Mutating a minibinder against universal stress protein E

A glutamate on a helix of the target, universal stress protein E from Enterobacterales, stood out at the binding site because both positive and negative binder side chains converged on it. Beside it lay a patch of leucine, methionine and valine. All structures and outcomes here were computed, so each effect on binding is a prediction rather than a measurement.

Target sequence: MAMYQNMLVVIDPNQDDQPALRRAVYLHQRIGGKIKAFLPIYDFSYEMTTLLSPDERTAMRQGVISQRTAWIHEQAKYYLNAGVPIEIKVVWHNRPFEAIIQEVISGGHDLVLKMAHQHDRLEAGDFYANGLASVTQMPKPGVDGERPVVAGRRQGAGGGESRQ

Starting binder: MTALQINILLIFAQILAKDIANPNVSPELRERKRRKLEEVARILREEDDDDGDDDESRMRKEALRNARLFVKQALR

Modelled complex:
């Protein structure tokens, strides 16, 4: 039984260092598999501002997606140059955890790796190194392959918060 | 503002500057877009400088510097 062959790494937009991606690359080197670096983006203030016309808002969303895609590529460039199969996907989505769940379903991901937000690092009560823990809220399990290992929570699709 | 919000303003400023430079834009539309760009410049100018030293503060400082530089040049 192949485990962790299709990893989803949720990118932390607030820092250049990506421990969850580093962990996914470590797993790839051990057991193979491919990685999708995924970032859902949304800003309510700019969605509701009167400063942007509808056409300007559409162009702004596309510009942000493009810029963030390039930024993630920069964070991953040494892994990509070494031949690690990393796909990058950035989406504009007003409910980031729902976007993660939808991506797990559509992409068939069997592991989600996500770094805890800096002020949320200890809330999960989990025991992994800083930013390496994965919290899944989905029927596809984390470590044991078939069951969710998310402390305190379970949902029908993937996603969730990282553990430290 | 967060680094993401500042980057959004920069991208909007870039879109505005491109539209202002487009010779096919009517004078009335060009002026409206210039006023929007001036408003972005005002928002960026009024933003407090960050004196923190963590990754989030560093990203915010760089974003703010880049955005202010761009808008200043675009409004020359």
């Amino acid at each position: 039984m192949a485990m962790y062959q299709n990893m989803l790494v949720v990118i932390d937009p607030n820092q250049d260092d990506q421990p969850a991606l580093r962990r996914a690359v470590y797993l790839h080197q051990r057991i193979g598999g491919k990685i999708k670096a995924f970032l859902p983006i949304y800003d309510f203030s700019y969605e509701m501002t009167t400063l942007l016309s509808p056409d300007e808002r559409t162009a702004m969303r596309q510009g942000v997606i493009s810029q963030r895609t390039a930024w993630i590529h920069e964070q991953a460039k040494y892994y990509l140059n070494a031949g690690v199969p990393i796909e990058i996907k950035v989406v504009w989505h007003n409910r980031p955890f729902e976007a993660i769940i939808q991506e797990v379903i559509s992409g068939g991901h069997d592991l989600v790796l996500k770094m805890a937000h800096q002020h949320d690092r200890l809330e999960a009560g989990d025991f992994y190194a800083n930013g390496l823990a994965s919290v899944t809220q989905m029927p596809k399990p984390g470590v044991d392959g078939e069951r969710p290992v998310v402390a305190g929570r379970r949902q029908g699709a993937g996603g969730g918060e990282s553990r430290q | 503002m967060t680094a993401l919000q500042i980057n959004i303003l920069l991208i909007f400023a870039q879109i505005l500057a491109k539209d202002i430079a487009n010779p096919n834009v009517s004078p009335e539309l060009r002026e409206r877009k210039r006023r929007k760009l001036e408003e972005v410049a005002r928002i960026l100018r009024e933003e407090d400088d960050d004196d923190g030293d963590d990754d989030e503060s560093r990203m915010r400082k760089e974003a703010l510097r880049n955005a202010r530089l761009f808008v200043k040049q675009a409004l020359r």

The 76-residue binder laid its first helix across the patch, with Ile8, Ile11, Phe12 and Ile15 facing the target. Its second helix offered Lys33 and Lys36 to that glutamate, target Glu56, and its third reached the loop around target Asn14. Every mutation was made in the binder, on the best design so far, called the incumbent.

Candidate 1. The p.Ile11His/p.Ile15Val/p.Lys36Met variant was predicted to bind far more weakly than the incumbent, the starting design. Binder Ile11 had rested on target Gly63 and Val64, and binder Ile15 on target Ala59 and Met60. Binder Lys36 had lain against target Leu51, hydrogen-bonded to its backbone and formed a salt bridge with target Glu56. Methionine could supply neither polar interaction, valine shortened the reach, and histidine brought a polar ring to a nonpolar surface. The variant had no reliable placement, and the loss could not be assigned to any one mutation.

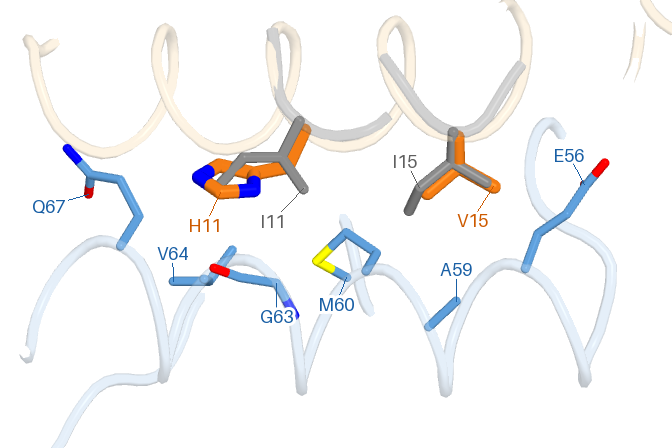
Mutations p.Ile11His/p.Ile15Val, laid onto the earlier pose near target Ala59, Met60, Gly63 and Val64, with old side chains gray, new ones orange and target residues blue. Dashes in these pictures mark polar contacts in a single prediction; the text counts only contacts that most of the models share.

Candidate 2. Following p.Ile8Leu/p.Phe12Tyr/p.Lys36Arg, the modelled complex was much less stable. On the first helix, binder Ile8 had touched target Asp43, Tyr46 and Met60, while binder Phe12 had nestled against target Leu51, Leu52 and Glu56. Each exchange was conservative, yet no dependable binding geometry emerged. Altered branching, a hydroxyl among leucines or a bulkier charged group might each have spoiled a close fit.

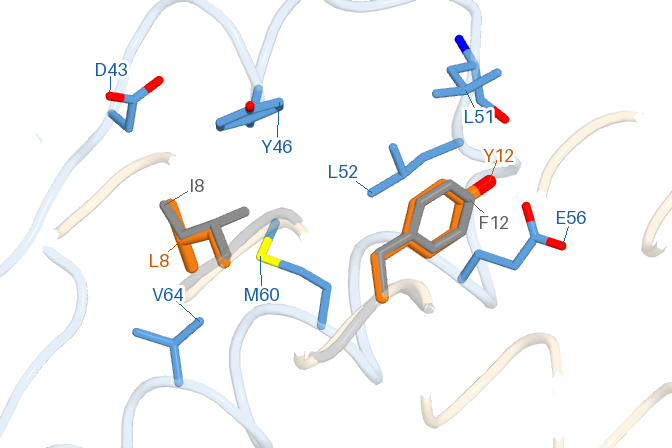
Mutations p.Ile8Leu/p.Phe12Tyr, laid onto the earlier pose near target Asp43, Tyr46, Leu51, Leu52 and Met60.

Candidate 3. Introduced into the incumbent, p.Gln5Trp/p.Leu9Phe/p.Lys36Phe produced a large predicted loss in binding. Binder Gln5 had hydrogen-bonded to target Asp43 and, like binder Leu9, leaned on target Tyr46. The aromatic replacements added bulk near the start of the first helix and removed the charge at binder position 36. Either could have mattered, but the variant's position on the target was too uncertain to tell.

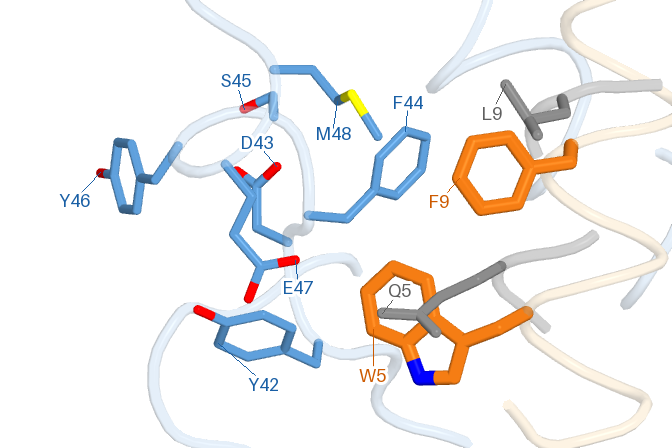
Mutations p.Gln5Trp/p.Leu9Phe beside the target stretch from Tyr42 to Met48.

Candidate 4. With p.Gln5Leu, predicted binding weakened sharply. Leucine could not keep the hydrogen bond to target Asp43 and settled against target Met48. Binder Ile8 left target Asp43 and Tyr46 for Val64, binder Leu9 moved from target Tyr46 to Met48, and binder Leu4 met target Pro13. The new nonpolar contacts apparently did not repay the loss of a polar anchor in this arrangement.

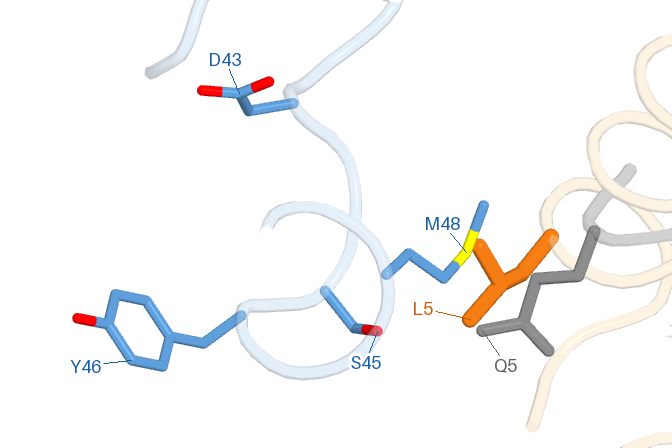
Mutation p.Gln5Leu with target Asp43, Ser45, Tyr46 and Met48.

Candidate 5. Against the incumbent, p.Met59Arg was predicted to leave a poorer binder. From the third helix, binder Met59 had lain along target Asn14 and Gln15, whereas arginine only grazed Asn14. The binder shifted, its Ile8 reaching target Val64 while its Gln5 left target Tyr46 and its Glu56 left target Asn14. A flexible, uncharged side chain probably fitted this loop better than a strongly solvated guanidinium group.

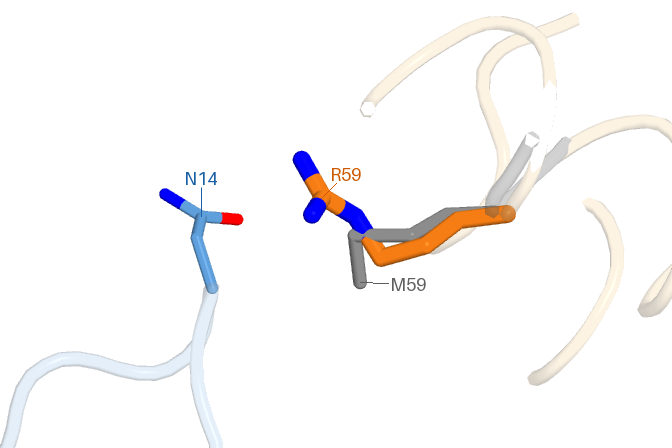
Mutation p.Met59Arg near target Asn14, with the old binder laid onto the new pose.

Candidate 6. The p.Gln5Glu variant was assessed next, and its computed binding was weaker than the incumbent's. Glutamate gave up the contacts with target Asp43 and Tyr46 and merely brushed target Phe44. Binder Ile8 also lost target Tyr46, although it gained Val64 and binder Leu4 gained target Pro13. Exchanging an amide for a carboxylate removed a hydrogen-bond donor and plausibly introduced repulsion from the target's aspartate.

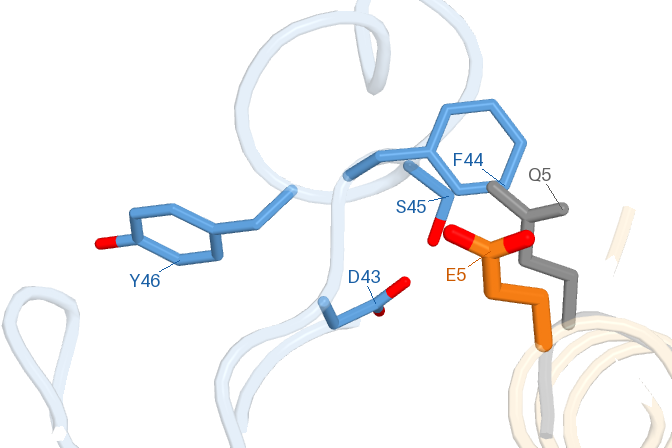
Mutation p.Gln5Glu with target Asp43, Phe44, Ser45 and Tyr46.

Candidate 7. What p.Leu4Ile did to predicted binding was to reduce it greatly. Binder Leu4 had only skimmed target Tyr42 and Val64. Isoleucine made firmer contact with target Pro13 and binder Ile8 gained target Val64, but binder Gln5 and Leu9 both came away from target Tyr46. A beta-branched residue may have sat less comfortably in the helix, though the contacts did not explain so large a loss.

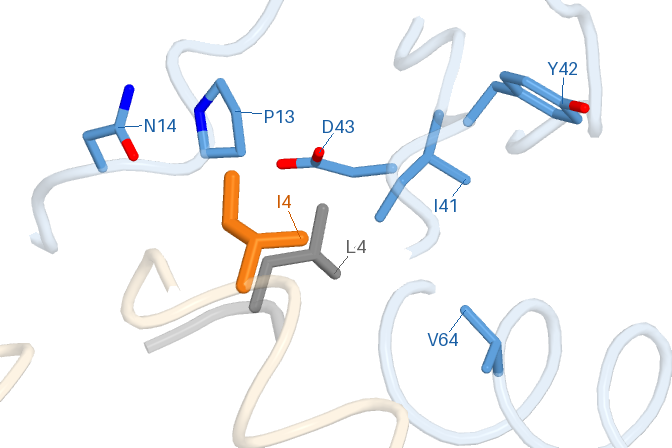
Mutation p.Leu4Ile with target Pro13, Asn14, Tyr42 and Val64.

Candidate 8. Following p.Ile8Met/p.Val40Lys/p.Glu56Leu, the complex was predicted to be far less stable, with no trustworthy pose. The mutations touched every binder helix: Ile8 had been seated among target Asp43, Tyr46 and Met60, Val40 had been at the fringe of target Leu51, and binder Glu56 had rested on target Asn14. A more flexible chain, a new charge and a lost charge arrived together, so their effects could not be separated.

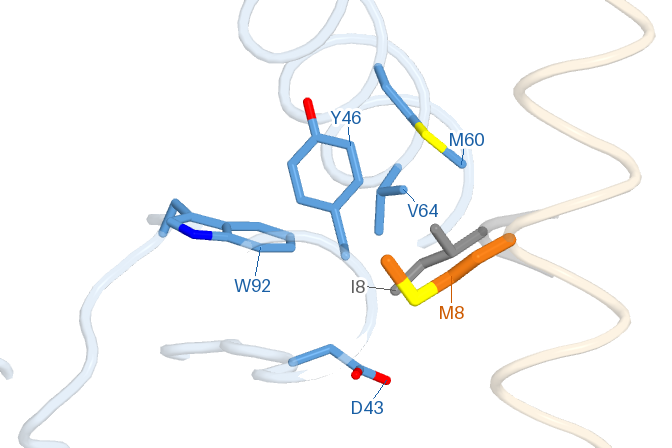
Mutation p.Ile8Met with target Asp43, Tyr46, Met60, Val64 and Trp92.

Candidate 9. Introduced into the incumbent, p.Thr2Asn/p.Leu9Tyr/p.Lys72Glu produced a large predicted gain in binding. In the binder's opening loop, Thr2 had made no lasting contact, but Asn2 lay against target Asn14. Binder Ala3 and Leu4 gained backbone hydrogen bonds with that same asparagine, and Leu4 met target Pro13. Binder Tyr9 rested on target Met48, where Leu9 had used Tyr46, while binder position 72 stayed out of steady contact. Binder Gln5 and Ile8 left target Tyr46 and Gln5 lost its bond to target Asp43, so those contacts were dispensable here. Anchoring the helix's start and pairing an aromatic ring with methionine may both have helped, but no mutation was isolated. All three were carried forward as the new incumbent.

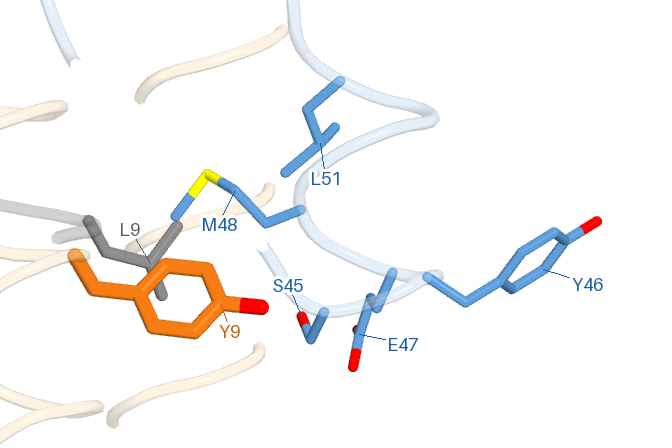
Mutation p.Leu9Tyr with target Ser45, Tyr46, Met48 and Leu51.

Candidate 10. With p.Ile11His/p.Phe12Leu/p.Glu56Asp, predicted binding weakened severely. In the incumbent, binder Ile11 covered target Gly63, Val64 and Gln67, and binder Phe12 sat among target Met48, Leu51, Leu52, Glu56 and Met60. Binder Glu56 touched target Gln15 and lay near the like-charged target Asp12. No credible pose remained. Changing neighboring residues at the center of the interface seemed a likelier cause than shortening the acid, although this was only an inference.

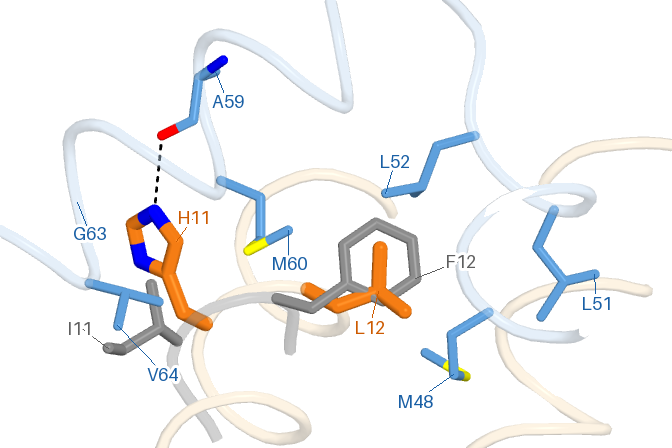
Mutations p.Ile11His/p.Phe12Leu with target Met48, Leu51, Leu52, Met60, Gly63 and Val64.

Candidate 11. Against the new incumbent, p.Gln5Glu was predicted to leave a poorer binder. Neither glutamine nor glutamate held a steady target contact in this setting. Nevertheless, binder Asn2 left target Asn14, and the backbone hydrogen bonds from binder Ala3 and Leu4 disappeared. As in candidate 6, negative charge may have been unwelcome near an acidic part of the target, here loosening the helix's start indirectly.

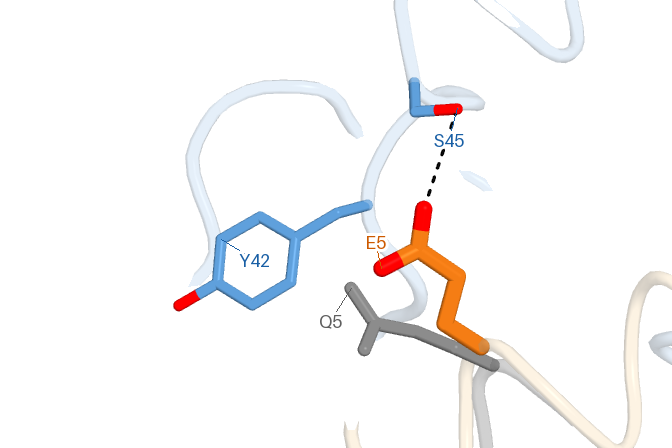
Mutation p.Gln5Glu with target Tyr42 and Ser45.

Candidate 12. The computed binding of the p.Ile11Thr variant was stronger than that of the incumbent. Threonine kept the contacts with target Gly63 and Val64, added Met60 and turned a simple contact with Gln67 into a hydrogen bond. Binder Asn7 also reached target Arg68. The smaller branched side chain probably allowed a close approach over the glycine, with a methyl for the nonpolar surface and a hydroxyl for its polar rim. This design became the incumbent.

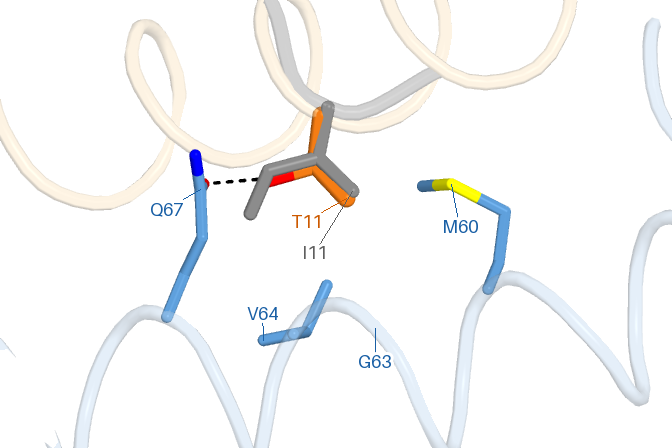
Mutation p.Ile11Thr with target Met60, Gly63, Val64 and Gln67.

Candidate 13. The p.Lys33Gln mutation greatly reduced predicted binding. On the second helix, the salt bridge from binder Lys33 to target Glu56 became a neutral hydrogen bond. Binder Lys36 no longer pressed against that glutamate, binder Asn7 left target Arg68, and binder Thr11 lost its bond to target Gln67. A new hydrogen bond from binder Tyr9 to target Ser45 did not compensate. The positive charge itself therefore appeared to matter.

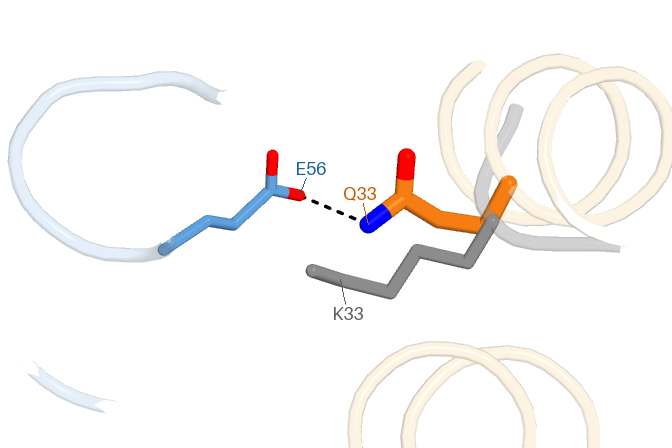
Mutation p.Lys33Gln with target Glu56.

Candidate 14. Following p.Glu39Tyr, the modelled complex was about equally stable, and the incumbent was retained. Tyrosine on the second helix rested against target Leu51 as glutamate had, so the ring seemed to add little. Binder Thr11 lost its hydrogen bond to target Gln67, while binder Glu56 moved away from the like charge of target Asp12. These changes may have offset each other, or neither may have counted for much.

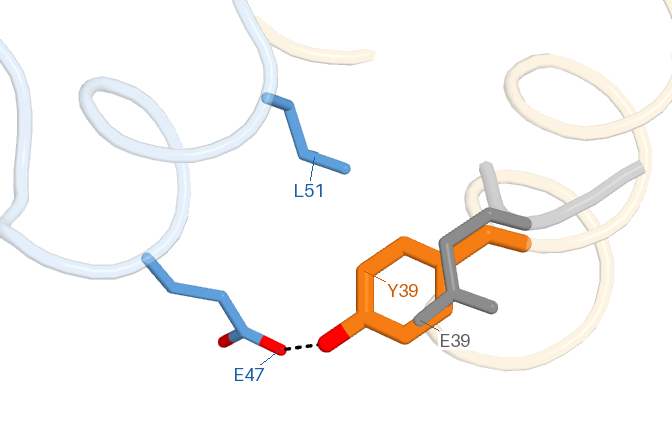
Mutation p.Glu39Tyr with target Glu47 and Leu51.

Candidate 15. Introduced alone, p.Phe12Leu produced a large loss in predicted binding. Of the pocket that binder Phe12 had filled, formed by target Met48, Leu51, Leu52, Glu56 and Met60, leucine retained only Leu52. Binder Ile8 gained target Met60 and binder Lys36 gained target Leu51, but binder Ile8, Tyr9 and Thr11 lost target Phe44, Met48 and Met60, respectively. Leucine was apparently too small to span the pocket, which could also account for candidate 10.

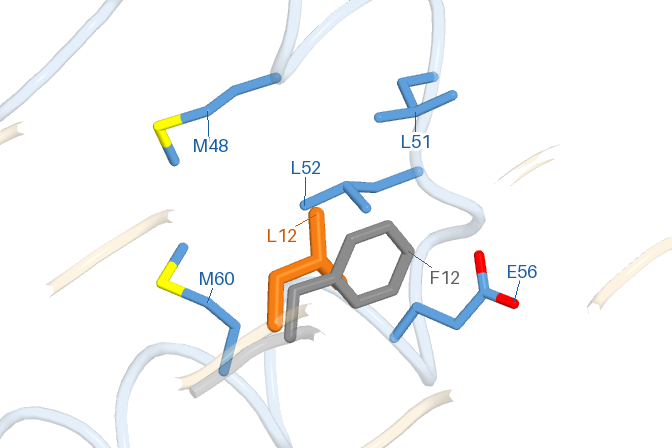
Mutation p.Phe12Leu with target Met48, Leu51, Leu52, Glu56 and Met60.

Candidate 16. With p.Gln14Leu, predicted binding weakened. Binder Gln14, on the first helix, had lightly touched target Gln67, and leucine found no steady partner. Farther away, binder Met59 lost target Asp16. A polar residue may have suited this edge better, but the contacts offered little explanation.

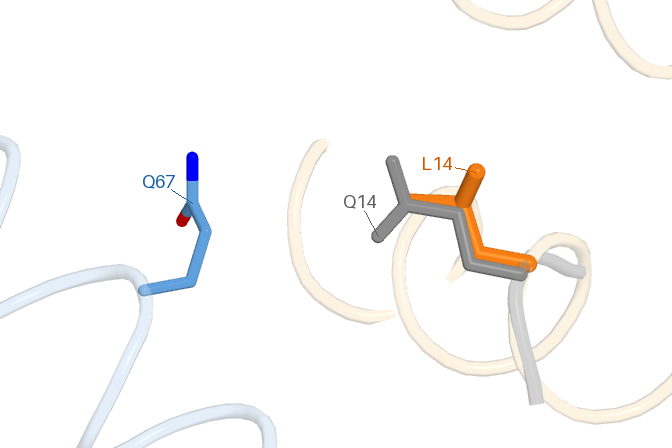
Mutation p.Gln14Leu with target Gln67.

The best design overall was candidate 12, carrying p.Thr2Asn/p.Leu9Tyr/p.Ile11Thr/p.Lys72Glu. It was predicted to bind far better than the starting design, and its interface was modelled with confidence.

Final binder: MNALQINIYLTFAQILAKDIANPNVSPELRERKRRKLEEVARILREEDDDDGDDDESRMRKEALRNARLFVEQALR

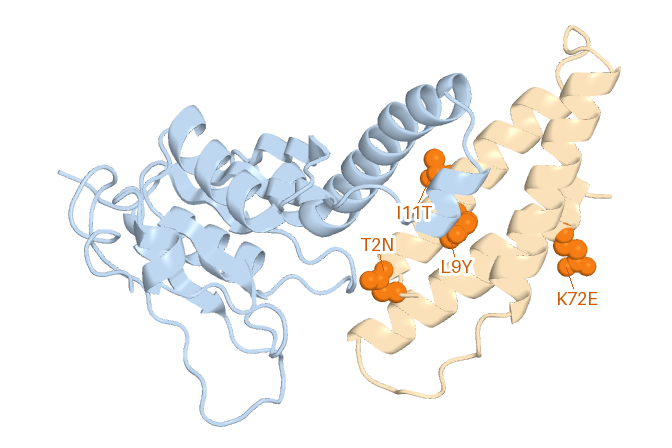
The whole final complex, with the target pale blue, the binder pale orange and side chains that differ from the start shown as orange spheres.

The predictions favored a first helix with phenylalanine at binder position 12, filling the target's leucine and methionine pocket, and a small threonine at 11, over target Gly63 and beside Gln67. Binder Ile8 and Ile15 extended the nonpolar face, though neither was tested alone. Binder Asn2 and Tyr9, favored only as a set with Glu72, accompanied backbone bonding to target Asn14 and contact with target Met48.

Around this core, the predictions favored a positive charge at binder position 33 against target Glu56. Binder Lys36 shared that partner and was replaced only in combinations, all of which fared badly. On the third helix, binder Met59 lay along the target loop from Asn14 to Asp16, supported by hydrogen bonds from binder Asp55 to the loop's backbone and a salt bridge from binder Glu56 to target Lys140. Binder position 39 accepted either glutamate or tyrosine. The changes to avoid in the binder, according to the models, were shrinking Phe12, neutralizing Lys33, and placing isoleucine at 4, leucine or glutamate at 5, leucine at 14 or arginine at 59.